# Changing an antibody against an archaeal ASCH domain protein

The target was an ASCH domain-containing protein from Archaea, possibly one domain of a longer chain. The binder was an antibody Fv.

Target sequence: MERINFDSEFVERIINGEKITTVRRGIKSYPVGRIVELTANGERFALAKVKKVVVKRVRELTDEDAIRDGFKSREELISALKRIYGDIRDDEFVTVVHFEVVK

Starting antibody: VH: QVQLVQSGAEVKKPGASVKVSCKASGYTFTIFRINWVRQAPGQGLEWMGWIRPIFGSTNYAQKVQGRVTMTADTSTSTAYMDLRSLRSDDTAVYYCARKRRKYSGKYHQGLAVWGQGTTVTVSS VL: DIVMTQTPLSLSVTPGQPASISCKSSQSLTYFGRFTFLYWYLQKPGQPPQLLIYEVSNRFSGVPDRFSGSGSGTDFTLKISRVEAEDVGIYYCMQLDLITGTFGQGTKVEIK

Predicted structure:
Amino acid sequence: MERINFDSEFVERIINGEKITTVRRGIKSYPVGRIVELTANGERFALAKVKKVVVKRVRELTDEDAIRDGFKSREELISALKRIYGDIRDDEFVTVVHFEVVK
Amino acid sequence: QVQLVQSGAEVKKPGASVKVSCKASGYTFTIFRINWVRQAPGQGLEWMGWIRPIFGSTNYAQKVQGRVTMTADTSTSTAYMDLRSLRSDDTAVYYCARKRRKYSGKYHQGLAVWGQGTTVTVSS
Amino acid sequence: DIVMTQTPLSLSVTPGQPASISCKSSQSLTYFGRFTFLYWYLQKPGQPPQLLIYEVSNRFSGVPDRFSGSGSGTDFTLKISRVEAEDVGIYYCMQLDLITGTFGQGTKVEIK
């Protein structure tokens, strides 16, 4: 079973249903329609179905993308990406993975 | 301001179906699950299930599994609960409800926003 | 399939006196060693339910200090330190995890 790992701070947003996407640097493949483990600090905290995978450039991220990712605005999302990935550029690709917690 | 406004009262005969609507405003409708809860006269609250509008995903309480369909229309920000093969013991007030969005925190709020309720009467 | 059991089912209280309501679940409501999905609601006559307490002990916005929740695992308690006339109604505990929800039977609180 494939896994998606998160920083511990996002576990509560995911569990509460406020975060239903993750934004990953680069062009990546995720198994649409399949169940994956959601992990933090090497421990599973949920199972989720991958619903949709969208590749877009950083400059194409919107306030709606941010809200789905558990942030209040595009600015907050971009700030989080810079904390996680360093100096991420507007023309870089990201992969937006949509998921629904099932267990 | 976050609001859930439900359709009006309905009177139905046994064997019919009812479709209750729940129109949302003041938040991003697509992201958050809408829960449905009912209450028969003089009885307690009964959770029926939820829908997440963006995905159309649902989960139903075992007691109503097979007779209920929950849907959402994202263009009108409206959730629907369709209950089929009605019986007299389906007479109840039906509520839609959702969790309130909470940025960053350790705590998961329960159902903080409720519709006004829709009375469904099933009688011969 | 979680069962929530409230006691008592009815409570008649002299104004200003304390009240206590017990809620027991058929299994632990603590998930991942940190989240306890236990909630309390008040339904006043003729109104939809309103959230009082979330995750065992946290008062929802606008809920007076006289309401407090406690408990862990399978045993939970709602206390009202001084019952007032506006507190009349039916109190429900609820588990609401990531997948399903279940209410207790309700406890009717009345003023003597």
């Amino acid at each position: 079973m494939e896994r998606i790992n998160f920083d511990s701070e996002f576990v509560e947003r995911i569990i509460n249903g406020e975060k239903i996407t993750t934004v990953r640097r680069g062009i990546k493949s995720y198994p649409v329609g399949r169940i994956v483990e959601l992990t933090a600090n090497g421990e599973r905290f949920a199972l989720a179905k991958v619903k949709k995978v969208v590749v877009k450039r950083v400059r194409e991220l919107t306030d709606e993308d941010a809200i789905r990712d558990g942030f209040k605005s595009r600015e907050e999302l971009i700030s989080a990406l810079k904390r996680i990935y360093g100096d991420i550029r507007d023309d870089e690709f990201v992969t937006v993975v949509h998921f629904e917690v099932v267990k | 301001q976050v609001q859930l406004v439900q359709s009006g009262a309905e009177v139905k005969k046994p064997g019919a179906s009812v479709k209750v609507s729940c129109k949302a405003s003041g938040y991003t409708f697509t992201i958050f699950r809408i829960n449905w809860v009912r209450q028969a006269p003089g009885q307690g609250l009964e959770w029926m299930g939820w829908i997440r509008p963006i995905f159309g995903s649902t989960n139903y309480a075992q007691k109503v599994q097979g007779r209920v369909t929950m849907t959402a229309d994202t263009s009108t920000s409206t959730a629907y609960m369709d209950l089929r093969s009605l019986r007299s013991d389906d007479t109840a007030v039906y509520y839609c409800a959702r969790k309130r969005r909470k940025y960053s925190g350790k705590y998961h709020q329960g159902l903080a926003v409720w519709g006004q309720g829709t009375t469904v009467t099933v009688s011969s | 399939d979680i069962v929530m059991t409230q006691t008592p089912l009815s409570l008649s209280v002299t104004p200003g006196q304390p009240a206590s309501i017990s809620c027991k679940s058929s299994q632990s409501l603590t998930y991942f060693g940190r989240f306890t999905f236990l909630y309390w609601y008040l339904q006043k006559p003729g109104q939809p339910p309103q959230l009082l307490i979330y995750e065992v002990s946290n008062r929802f916005s606008g809920v007076p200090d006289r309401f407090s929740g406690s408990g862990s695992g399978t045993d939970f308690t709602l206390k009202i330190s001084r019952v007032e006339a506006e507190d009349v109604g039916i109190y429900y505990c609820m588990q609401l995890d990531l997948i399903t929800g279940t209410f207790g039977q309700g406890t009717k609180v009345e003023i003597k």

The site included a helix carrying target V11, E12, I15 and N16, the following loop with E18 and I20, and strand residues F45, K51, H98 and E100 to K103. Another helix and loop contributed I67, R68 and G70 to K72.

Antibody residues carry H: (heavy) or L: (light) and are numbered sequentially along each chain; unprefixed residues belong to the target. Each step was compared with the baseline, the best design up to then. All structures and shifts in binding were computed predictions, unconfirmed by measurement.

## Step 1: H:F55W

H:F55, in CDR-H2, lay against I20, K51, H98, F99 and E100. The calculation was indifferent to tryptophan here, so the baseline stayed. The larger ring reached K52 but left I20 and F99, and H:R33 lost its salt bridge to E100. Gains and losses may have cancelled.

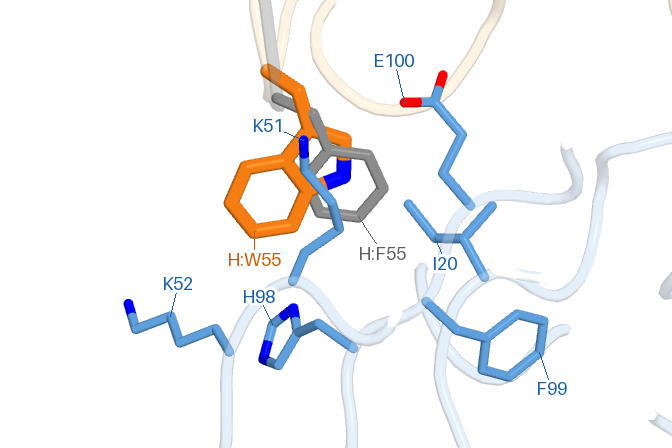
H:F55W near I20, K51, K52, H98, F99 and E100, with the old side chain gray, the new one orange and target residues blue. These views use one predicted model apiece and draw its polar contacts as dashes; the discussion ignores those that don't recur across predictions.

## Step 2: H:R101Y/H:G105R/L:R34M

In CDR-H3, H:R101 hydrogen-bonded to the F71 backbone and H:G105 grazed E12, which formed a salt bridge with L:R34 of CDR-L1. The calculation disfavored this set. H:Y101 rested against E18, while H:R105 and L:M34 found no lasting partner. Giving up polar bonds for so little probably explained the loss.

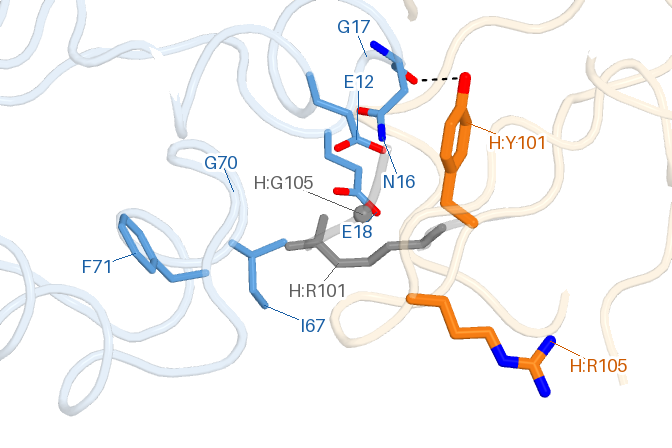
H:R101Y and H:G105R with E12, E18 and F71.

## Step 3: H:F55V/H:S57L/H:Y103F

H:F55 covered the patch around H98, its neighbor H:S57 hydrogen-bonded to E100, and H:Y103 in CDR-H3 leaned on K72. These changes were strongly disfavored, and the antibody could no longer be placed reliably. Losing the broad ring or the serine hydroxyl could have been responsible, but neither was tested alone here.

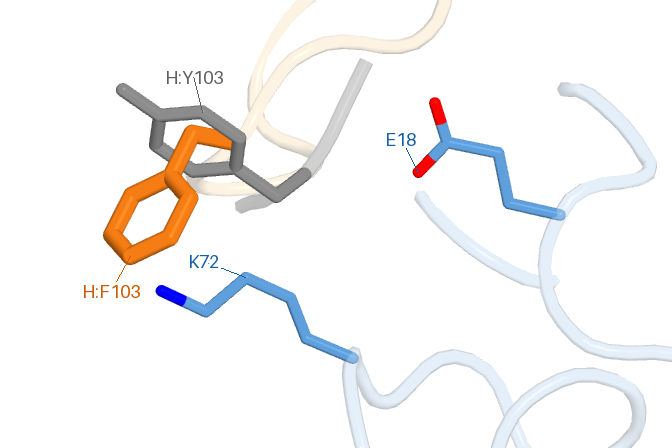
H:Y103F with E18 and K72.

## Step 4: H:R52L/H:Q109R

H:R52, in CDR-H2, touched I20 and formed a salt bridge with E100; H:Q109, in CDR-H3, only brushed N16. The calculation favored the pair, which entered the baseline.

H:L52 sat against E100, H:R109 still only brushed N16, and L:L98 gained contact with G17. The salt bridges to E100 from H:R52 and H:R33 were gone, as was the H:R33 hydrogen bond to the V101 backbone. Exposed salt bridges can contribute little once the cost of shedding water is paid, but the contacts did not clearly explain the gain or assign it to either change.

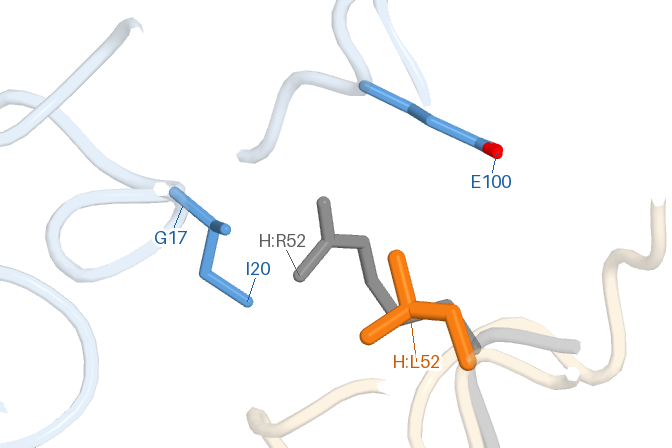
H:R52L with G17, I20 and E100.

## Step 5: H:K99Q/H:K106R/L:R34T

H:K99, in CDR-H3, hydrogen-bonded to N16, while neither H:K106 nor L:R34 held a stable contact in this baseline. The combination was heavily disfavored by the calculation, and no dependable complex emerged. Disturbing the N16 bond, or removing positive charge facing acidic E12 and E18, may have mattered.

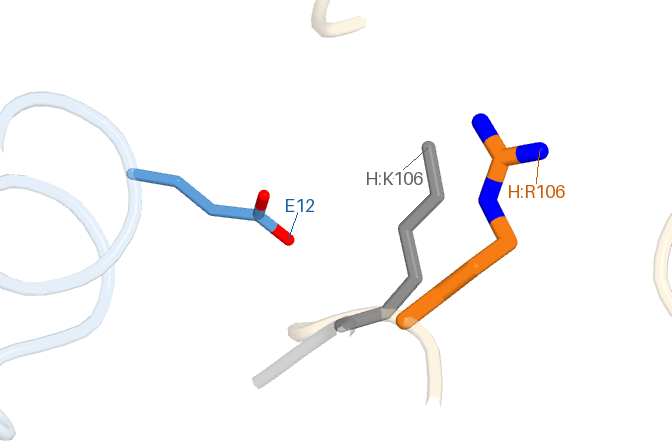
H:K106R with E12.

## Step 6: L:L98Y

L:L98, in CDR-L3, nestled against I15, G17 and V101. Tyrosine was disfavored. It added a hydrogen bond to the I15 backbone and reached K103, but left G17, and distant H:I31 lost R68. The bulkier ring probably shifted the fit by more than its new bond could repay.

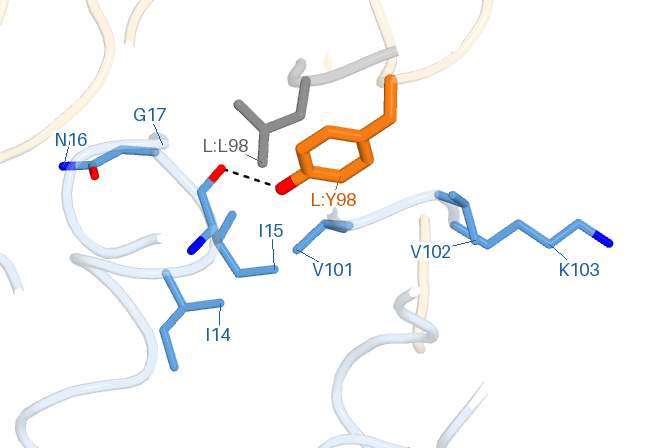
L:L98Y with I15, G17, V101 and K103.

## Step 7: H:L52M

H:L52 rested against E100. The calculation disfavored methionine in its place. H:M52 touched I20 instead, and L:L98 again lost G17. Both side chains are nonpolar, so the compact, branched shape of leucine seemed to fit better than a flexible chain.

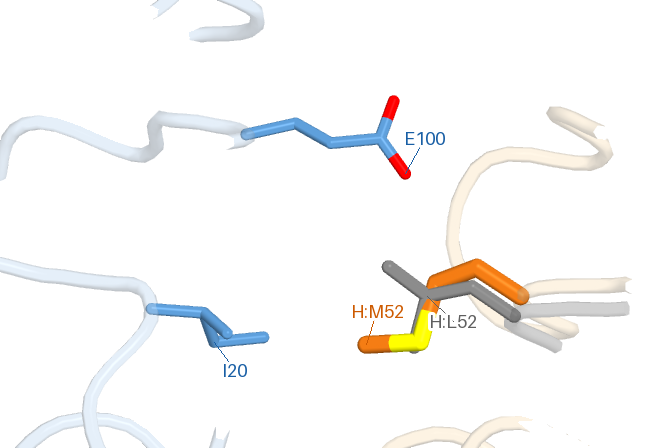
H:L52M with I20 and E100.

## Step 8: H:S57G/L:F32N/L:I99T

H:S57 hydrogen-bonded to E100, L:F32 in CDR-L1 covered V11 and F45, and L:I99 in CDR-L3 met V102. Together these changes were strongly disfavored, leaving the binding arrangement uncertain. They removed a hydroxyl and made nonpolar contact residues polar, plausibly weakening several parts of the interface at once.

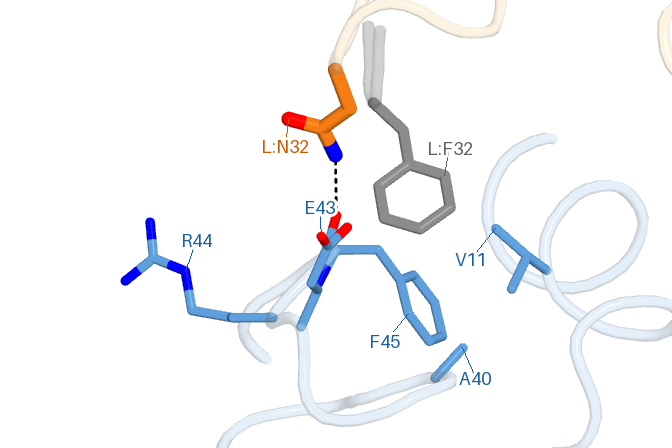
L:F32N with V11, R44 and F45.

## Step 9: H:I54D/L:Y31G/L:I99A

H:I54, in CDR-H2, lay against I20; L:Y31, in CDR-L1, skimmed I15; and L:I99 contacted V102. The set was disfavored by the calculation. H:D54 stayed by I20 and formed a salt bridge with R68, but L:G31 made no lasting contact and L:A99 scarcely reached V102. H:F55 also lost I20. The lost nonpolar contact likely outweighed the new polar bonds.

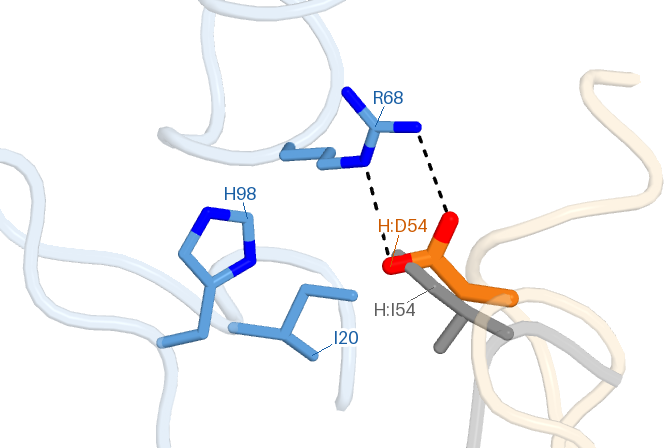
H:I54D with I20, R68 and H98.

## Step 10: H:S57Y

The small H:S57 side chain hydrogen-bonded to E100. This single change was strongly disfavored, and no trustworthy placement was found. Tyrosine also has a hydroxyl, but carries it far out on a bulky ring. With leucine and glycine also appearing in strongly disfavored sets, the position seemed to need a short hydrogen-bond donor.

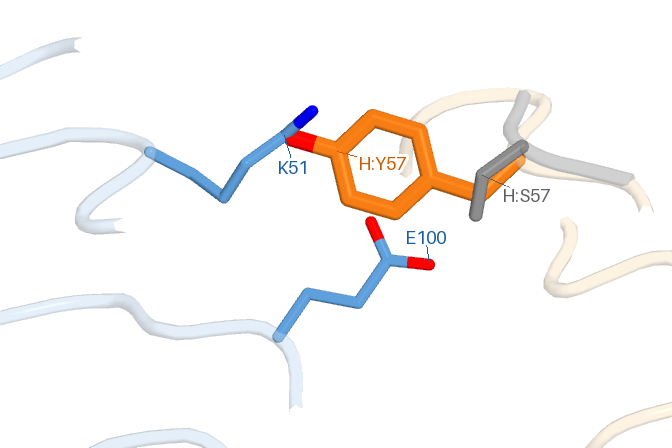
H:S57Y laid onto the earlier design's pose, with K51 and E100.

## Step 11: H:F32H/H:W50N/H:F55E

H:F32 in CDR-H1 and H:W50 in CDR-H2 lightly touched E18 and E100, respectively, while H:F55 spanned I20, K51 and H98 to E100. The calculation disfavored the trio by a wide margin and could not settle on a complex. Glutamate would have replaced a broad ring with negative charge near E100, though losing the other aromatics could also have unsettled the loops.

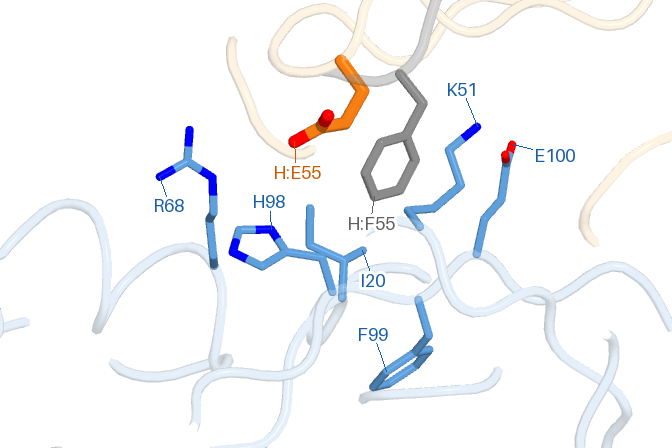
H:F55E with I20, K51, H98, F99 and E100.

## Step 12: L:Y31F

L:Y31 made only glancing contact with I15. Phenylalanine was favored by the calculation and joined the baseline. L:F31 settled against both I15 and F45, and neighboring L:F32 reached R44. Removing the hydroxyl probably let the ring sit on this hydrophobic surface without burying a polar group.

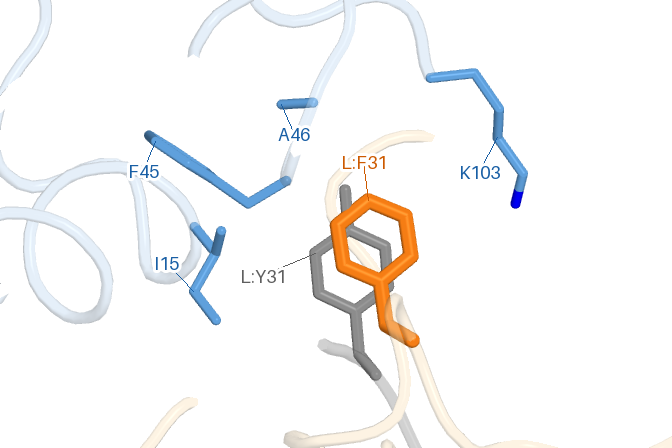
L:Y31F with I15, F45, A46 and K103.

## Step 13: H:L52R/H:R101Y/L:F31Y

H:L52 touched E100, H:R101 bonded to the F71 backbone, and L:F31 covered I15 and F45. This combination, which included two reversions, was strongly disfavored. The E100 salt bridges from H:R52 and H:R33 returned, but L:Y31 lost its hold and H:Y101 exchanged the backbone bond for contact with N16 and E18. Those losses apparently outweighed the restored charge pairs, consistent with steps 2 and 12.

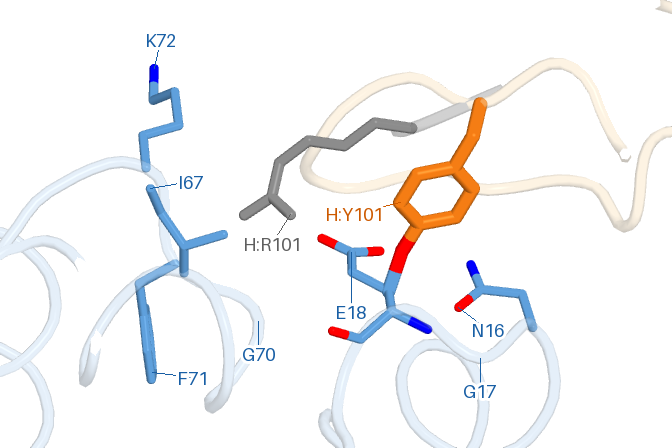
H:R101Y with N16, E18 and F71.

## Step 14: L:I99V

L:I99 pressed against V102. The calculation disfavored valine, which is just one carbon smaller. L:V99 only grazed V102 and K103, and L:F31 lost I15. As with alanine in step 9, the shorter side chain seemed unable to span the gap.

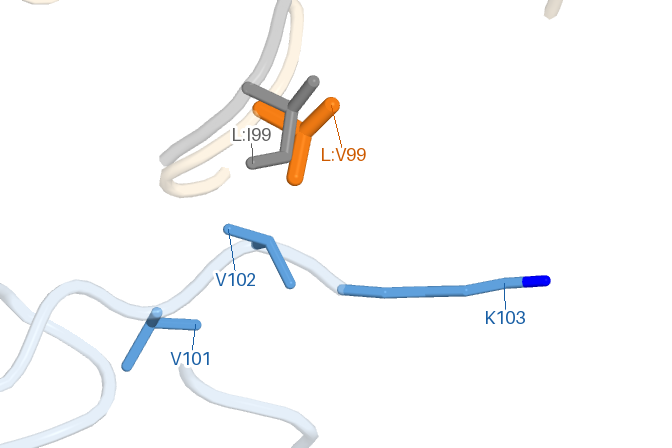
L:I99V with V101, V102 and K103.

## Step 15: H:T30E/H:F55W/H:K102R

H:T30, in CDR-H1, had no regular partner, H:F55 covered the H98 patch, and the backbone of H:K102 in CDR-H3 hydrogen-bonded to E18. The calculation favored this set, and it became the baseline.

H:E30 formed a salt bridge with R68, and H:W55 lay against K51, H98 and E100. H:R102 kept the backbone bond and added a salt bridge to E18 and a hydrogen bond to the G70 backbone, despite sitting against the like-charged R13. H:Y107 also gained N16. Because H:F55W alone had been neutral in an earlier baseline, the charged changes were the likelier source of the gain, though their shares remained unknown.

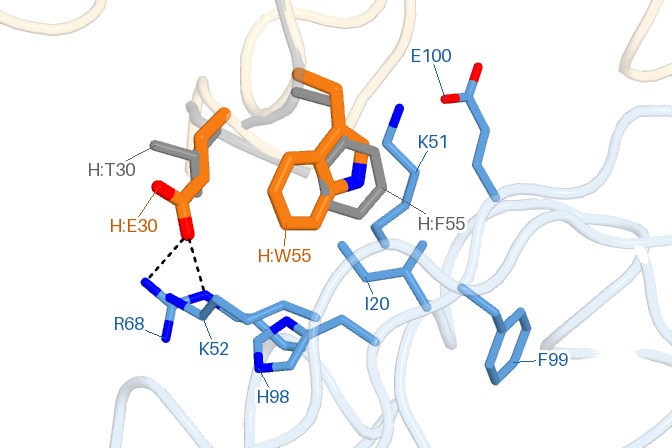
H:F55W and H:T30E with K51, R68, H98 and E100.

## The resulting design

The best design came from step 15 and carried H:T30E/H:R52L/H:F55W/H:K102R/H:Q109R/L:Y31F. The calculation strongly favored it over the start and modelled its interface with confidence. In this complex H:R109 formed a salt bridge with E12, although the acidic L:E55 also lay close to that residue.

Final antibody: VH: QVQLVQSGAEVKKPGASVKVSCKASGYTFEIFRINWVRQAPGQGLEWMGWILPIWGSTNYAQKVQGRVTMTADTSTSTAYMDLRSLRSDDTAVYYCARKRRRYSGKYHRGLAVWGQGTTVTVSS VL: DIVMTQTPLSLSVTPGQPASISCKSSQSLTFFGRFTFLYWYLQKPGQPPQLLIYEVSNRFSGVPDRFSGSGSGTDFTLKISRVEAEDVGIYYCMQLDLITGTFGQGTKVEIK

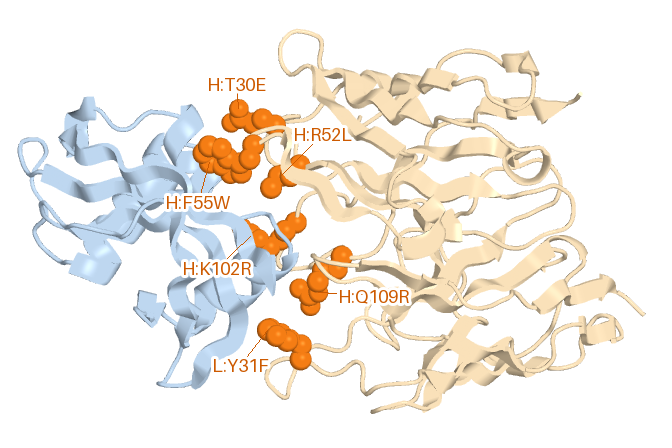
The whole final complex, with the target pale blue, the binder pale orange and side chains that differ from the start as orange spheres.

## What this target wants from a binder

The predictions favored nonpolar cover over V11, I15 and F45, supplied by L:F31, L:F32, L:F35 and L:F37. Along V101 to K103 they favored a close aliphatic fit, with leucine at L:98 and isoleucine at L:99.

Around E100, the preferred arrangement was serine at H:57, leucine at H:52 and a broad aromatic, phenylalanine or tryptophan, at H:55. H:I31 and H:I54 covered I20 nearby. Elsewhere, the favored design paired H:E30 with R68, H:R102 with E18 and H:R109 with E12, and kept H:R101 bonded to the F71 backbone, although none of these was tested in isolation.

The predictions argued against tyrosine at H:57, L:31 or L:98, methionine at H:52 and a shorter side chain at L:99. Less certainly, they argued against removing the H:55 ring or replacing H:R101. An added hydrogen bond or salt bridge did not guarantee better predicted binding when the surrounding nonpolar fit suffered.